User: The target is ARMC9 CTLH-like domain-containing protein, from Euteleostomi.

Target sequence: MAAAAERTDELVREYLLFRGFTAALKQLDAEIKADREKGFRVDKIVEQLQQFVQSYDLAALRDYWGYLDRRLFSRLEDVYRPTVNKLKTSLYRYYLVHTVQVVLGLSVHVMSLAVA

Starting binder: DDDDDDDDDSPAARLARALRRARIRRILLRLYLHLKRWIAADMGGGNHAIVKELSSAAKETKKLMGIDADDDDDDDDDDDDD

Predicted complex (target, then binder):
């Protein structure tokens, strides 16, 4: 099944053709191509986030989120701001949980060594 | 970052801004889906509070986009990473 976003793009394309908005149609096709060729592919974004969490680099995670917010999410209508913040919060909570699990694992290991 | 001249009120400029926002909304929704899958796999399942939170936020985002959130094929079809 095609993604809902690609379906919506097809509908927008059909609307532009229906209205005869050919300059806008050309711009739509150019923007879609540019999006695929720029580094804002979702799989790459997720890989980068995974890298920062797995390397315990909170500063890089925070800086990268700020970059995404400036380049992407700040352009959205204000009604989306709460959902963007929920995504951010969920990511940081996962970072904390992941970090705590490692610390607890290290503490258990140290206790195992200390128990003669 | 120049966003095709924010003060330009031509029909083409308004459409370009709307298309950019639509693309970003799709990226946001797909990020929820990918993070949900990643975190569920790492946490040993979908019952973790963080995974439930991500699922709830994705449904909220779908409602804002005008997509019906009651048909939740996200578990099957959206896992194909569109």
């Amino acid at each position: 099944m095609a993604a809902a976003a690609e379906r919506t793009d097809e509908l927008v394309r059909e609307y532009l053709l229906f209205r005869g908005f050919t300059a806008a149609l050309k711009q739509l096709d150019a923007e879609i191509k540019a999006d695929r060729e720029k580094g804002f592919r979702v799989d790459k974004i997720v890989e980068q986030l995974q890298q920062f969490v797995q390397s315990y680099d909170l500063a890089a995670l925070r800086d990268y989120w700020g970059y995404l917010d400036r380049r992407l999410f700040s352009r959205l209508e204000d009604v989306y701001r709460p959902t963007v913040n929920k995504l951010k919060t969920s990511l940081y909570r996962y970072y904390l949980v992941h970090t705590v699990q490692v610390v607890l694992g290290l503490s258990v290991h140290v206790m195992s060594l200390a128990v003669a | 970052d120049d966003d095709d001249d924010d003060d330009d009120d031509s029909p083409a400029a308004r459409l370009a801004r709307a298309l950019r926002r639509a693309r970003i909304r799709r990226i946001l929704l797909r990020l929820y889906l990918h993070l949900k899958r990643w975190i569920a796999a790492d946490m040993g399942g979908g019952n973790h509070a963080i995974v439930k939170e991500l699922s709830s936020a994705a449904k909220e985002t779908k409602k804002l986009m005008g997509i019906d959130a009651d048909d939740d094929d996200d578990d099957d079809d959206d896992d194909d990473d569109d």

Advisor: The structures here are computed rather than measured, so read every effect on binding as a prediction.

User: What does R26K+M65K do to the binder?

Advisor: Predicted affinity decreases, so the starting design remains the baseline. Position 26, in the binder's first helix, has no stable target contact either way. M65, in its second helix, packs against target Y80, whereas lysine makes only a backbone hydrogen bond there. Losing that nonpolar contact is a plausible cause.

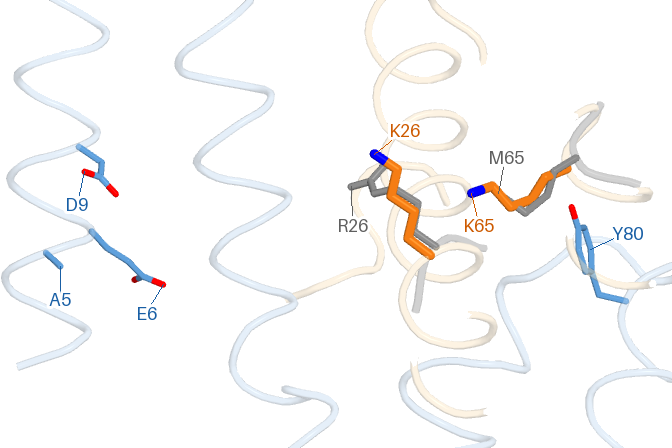
M65K and R26K near target Y80, with old side chains gray, new ones orange and target residues blue. Dashes in these pictures mark polar contacts in a single prediction; the text follows the consensus of the predictions, so the two can differ.

User: What about D3E+Y32F+H48Q?

Advisor: The variant is predicted to be tolerated, with no real gain, and the baseline stays. In the first helix, F32 keeps tyrosine's packing on target T83 and L87 but lacks the hydroxyl that bonds to T83's backbone. The pose shifts, and neither E3 nor Q48 holds a contact. That hydrogen bond appears dispensable.

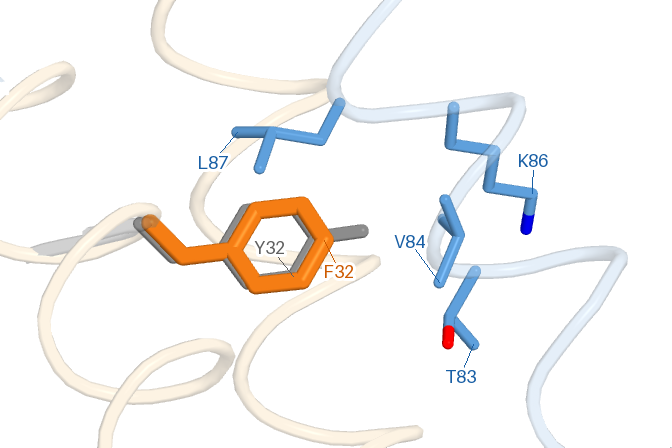
Y32F beside target T83 and L87.

User: And Y32I+D42V?

Advisor: This pair is less likely to bind, by the model, and is dropped. The binder adopts a different pose, with I32 touching target F73 and L87 instead of T83 and L87. V42 still packs on target Y94 but cannot make aspartate's hydrogen bond to it. Either mutation could be responsible.

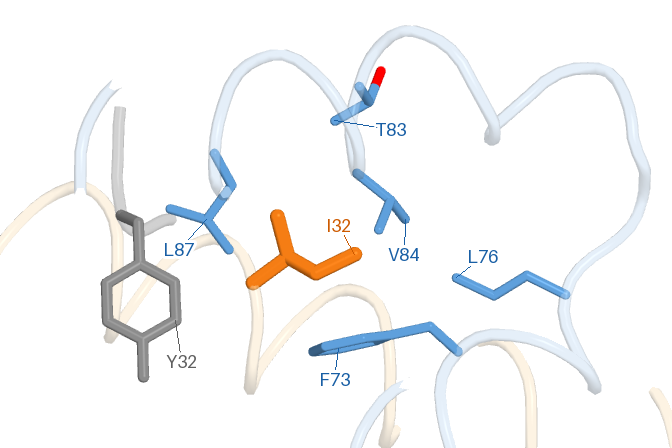
Y32I near target F73, T83 and L87, with the old binder laid onto the new pose.

User: How does I50V+L64M fare?

Advisor: It gives a predicted loss, leaving the baseline unchanged. Both sit in the second helix. M64 reproduces leucine's contacts with target V79 and Y80, but the shorter V50 keeps target R93 while losing Y94. Binder A57 also leaves target K86. Reduced reach at 50 is a reasonable suspect.

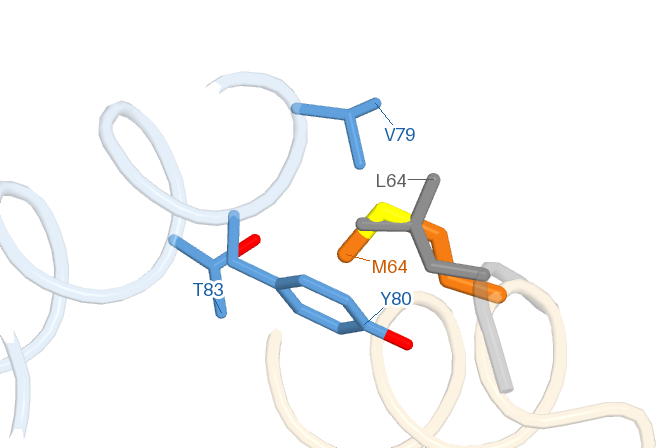
L64M beside target V79, Y80 and T83.

User: What happens with L15A+L35V?

Advisor: Predicted affinity is essentially unchanged, and neither mutation is kept. Position 15 makes no lasting contact. Further along the first helix, V35 retains target L87 but gives up V46. Binder I24 loses target F73, while binder W38 picks up target L91, which may compensate.

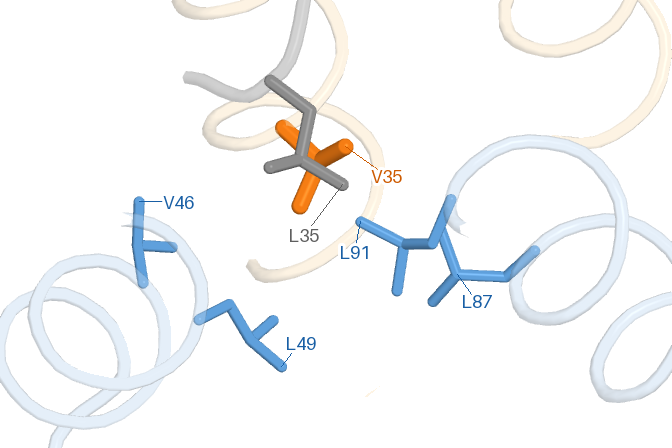
L35V among target V46, L49, L87 and L91.

User: What is the effect of W38G+M65Y?

Advisor: Predicted affinity decreases sharply, so the baseline stands. W38, in the first helix, lies against target Q50, V53 and Y94. Glycine loses all of this and generally destabilizes helices, and the pose shifts. Y65 still packs on target Y80, so the missing tryptophan is the more evident explanation, though it is not tested alone.

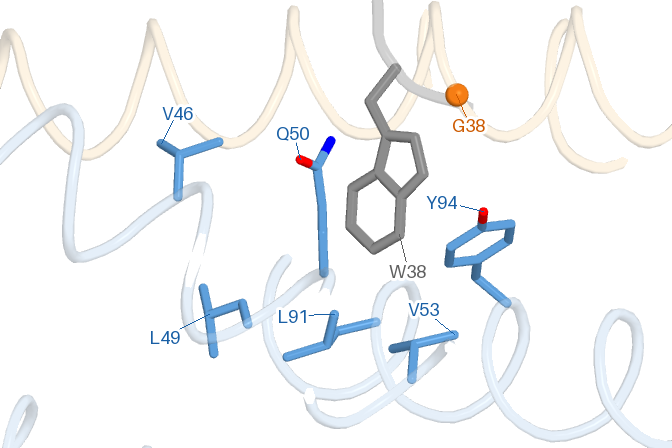
W38G near target Q50, V53 and Y94.

User: How about A16L+R25W?

Advisor: A large predicted loss rules it out. R25, in the first helix, forms a salt bridge with target E77 and packs on Y80, while tryptophan only grazes target L76. L16 gains target A24 and Q27, and nearby binder residues add contacts too. These apparently cannot replace the charge pair, or they may be unfavorable themselves.

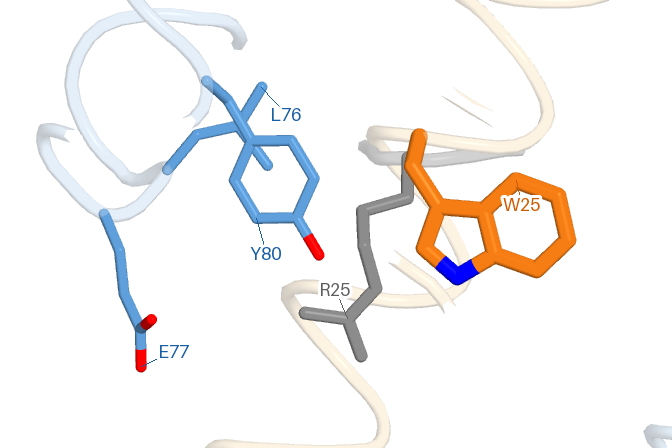
R25W beside target L76, E77 and Y80.

User: And L15A+D77E?

Advisor: The predicted effect is neutral, and the baseline holds. Neither position 15 nor position 77, in the binder's acidic tail, engages the target consistently before or after, which fits the result.

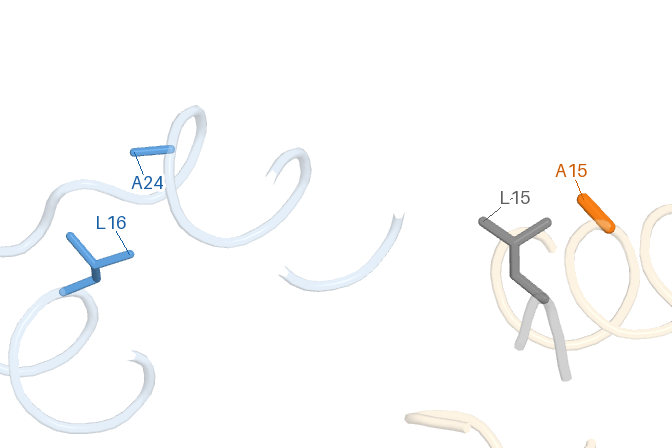
L15A near target L16 and A24.

User: What does D1S+Y32F+H34R do?

Advisor: Predicted affinity increases, and this variant becomes the baseline. S1 gives up a salt bridge to target R71. F32 keeps target T83 and L87, and R34, in the first helix, packs on target V42 and V46 as histidine does. Elsewhere, binder R20 gains a salt bridge to target E37, while binder I24 loses target F73. The new charge pair may help, but no single mutation can be credited.

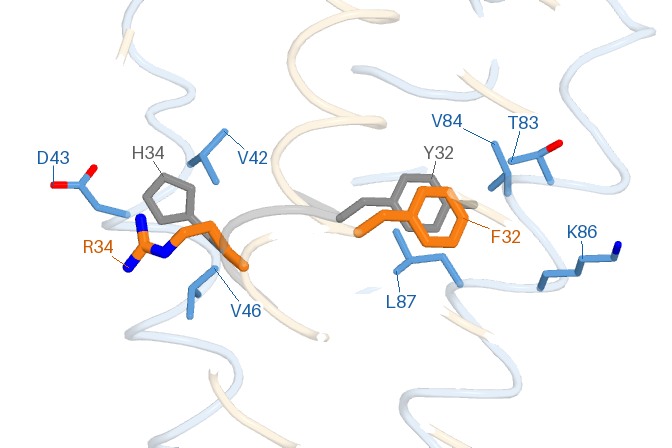
Y32F and H34R with target V42, V46, T83 and L87.

User: What about R20E+I39A+E53Q?

Advisor: The combination is predicted to be damaging and is not adopted. In the first helix, E20 trades the salt bridge with target E37 for one with target R75, removing a like-charge pairing, and A39 still touches target Y94. In the second, Q53 replaces a salt bridge to target R93 with hydrogen bonds to S90 and R93. Binder W38 gains a hydrogen bond to Y94 but loses target L49. These exchanges leave the cause unclear.

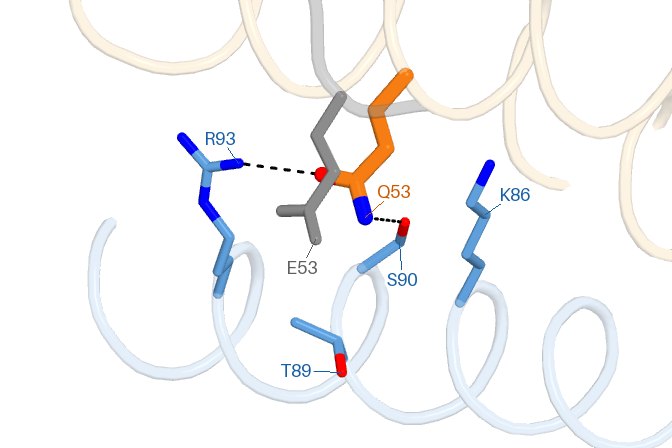
E53Q beside target S90 and R93.

User: How does D6E+R25K compare?

Advisor: It is about as likely to bind, by the model, so the baseline stays. Position 6 remains off the interface. K25 loses arginine's hydrogen bond to target Y80 but keeps the packing and the salt bridge to target E77, and adds L76. Set beside the tryptophan variant, this suggests that positive charge matters here.

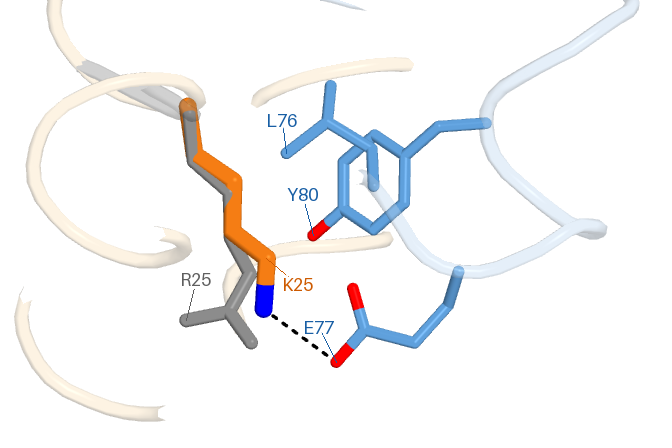
R25K beside target L76, E77 and Y80.

User: And I27F+M65Y?

Advisor: This pair is predicted to be severely damaging and is discarded. In the first helix, F27 adds target I45 and F73 to isoleucine's V42 and L72, but binder L31 loses those same residues, suggesting the ring displaces its neighbor. Binder R20's salt bridge to target E37 also goes. Y65 keeps target Y80 and adds a backbone hydrogen bond, yet both variants containing it fare badly, so it may share the blame.

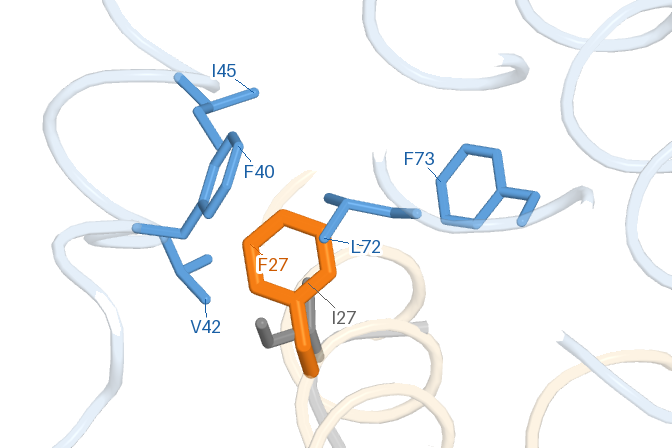
I27F among target V42, I45, L72 and F73.

User: What happens with D4Q+I50W?

Advisor: Predicted affinity decreases steeply, and the baseline is retained. Q4 loses only a marginal contact with target R75. W50 adds target V97 to R93 and Y94, but binder M43 loses Y94, and binder R20 loses target E37. Tryptophan may be too bulky to share this surface.

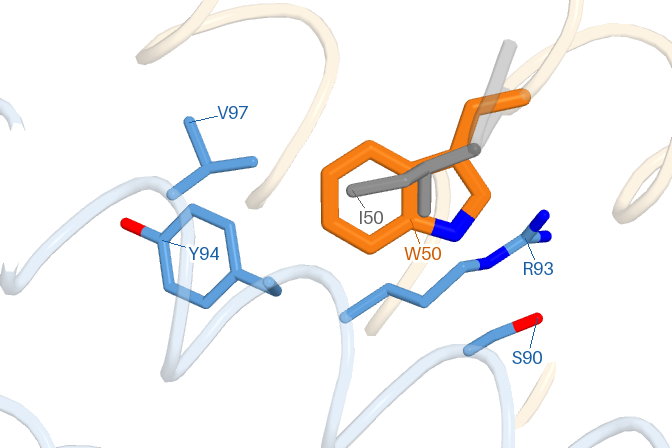
I50W beside target R93, Y94 and V97.

User: How about L31F+D42V+M43L?

Advisor: That is a predicted loss, so none is carried forward. F31 leaves target V42 and reaches V46, L49 and L68. The pose shifts, and binder R34 and W38 lose V46 and L49 respectively, while binder R20 loses target E37. Binder V42 again lacks the hydrogen bond to target Y94, and L43 loses target V97. Crowding and lost contacts could both contribute.

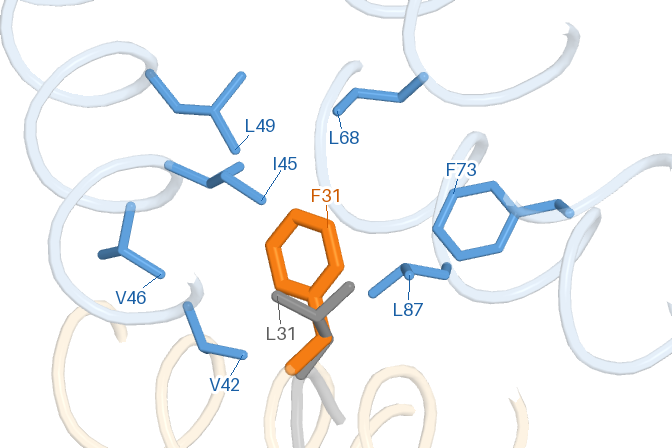
L31F among target I45, V46, L49, F73 and L87, with the old binder laid onto the new pose.

User: What does R25K+I27M+I50A do?

Advisor: The variant is much less likely to bind, by the model, and is set aside. K25 keeps its salt bridge to target E77, as in the earlier tolerated variant. M27 retains target V42 and L72 and adds F40. A50 loses target R93 and Y94 and merely brushes S90. With the valine result, that points toward too small a side chain at 50, although M27 may contribute.

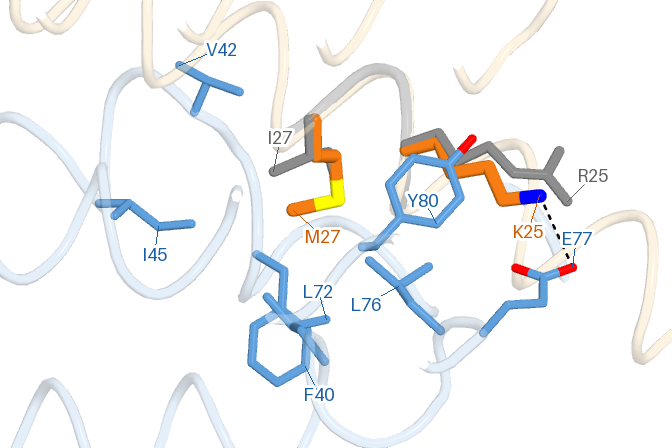
I27M and R25K with target F40, V42, L72, E77 and Y80.

User: And A57G+A69P?

Advisor: The pair is predicted to be advantageous and becomes the baseline. In the second helix, G57 only skims target T83 and K86, where alanine packs on K86. Binder F32 now packs on K86, binder S56 hydrogen-bonds to it, and binder E60 hydrogen-bonds to T83. Removing the methyl group may make room for these, though P69, which has no stable contact, could help by stiffening its loop. The predicted gain comes despite binder R20 losing target E37 and binder M65 losing target Y80, so neither contact looks essential.

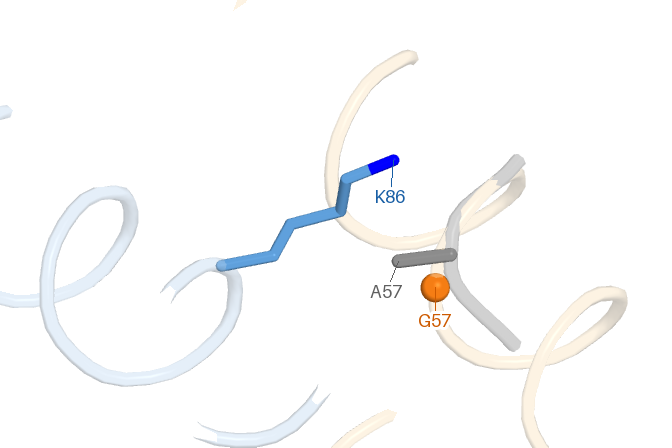
A57G beside target K86.

User: Which design is best overall?

Advisor: That variant, which carries D1S+Y32F+H34R+A57G+A69P. Its predicted affinity is far above the starting design's, and its modeled interface is confident.

Final binder: SDDDDDDDDSPAARLARALRRARIRRILLRLFLRLKRWIAADMGGGNHAIVKELSSGAKETKKLMGIDPDDDDDDDDDDDDD

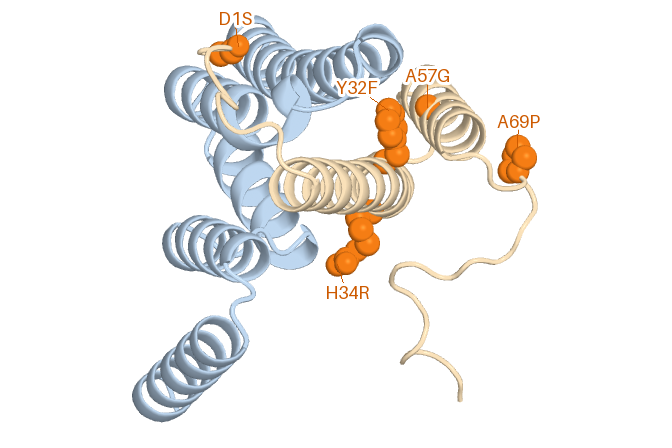
The final complex, with the target pale blue, the binder pale orange and side chains that differ from the start as orange spheres.

User: What does this target want from a binder?

Advisor: The predictions favor a helix laying aliphatic side chains, at binder positions 24, 27, 28 and 31, on the hydrophobic surface around target V42, I45, L72 and F73. They also favor an aromatic ring at 32 against target T83 and L87, and tryptophan at 38 against target V53 and Y94. Around Y94, the preferred set is D42 for hydrogen bonding, with M43 and the medium-sized I50 for packing.

At the polar edges, they favor arginine or lysine at 25 facing target E77. The best design also places binder S56 and E60 against target K86, with glycine at 57.

Variants with aromatic rings at 25, 27, 31 or 65, glycine at 38, valine at 42, or a smaller or much larger residue at 50 all bring predicted losses. Because mutations come in groups, these are tendencies, but they suggest avoiding extra bulk that gains contacts at a neighbor's expense.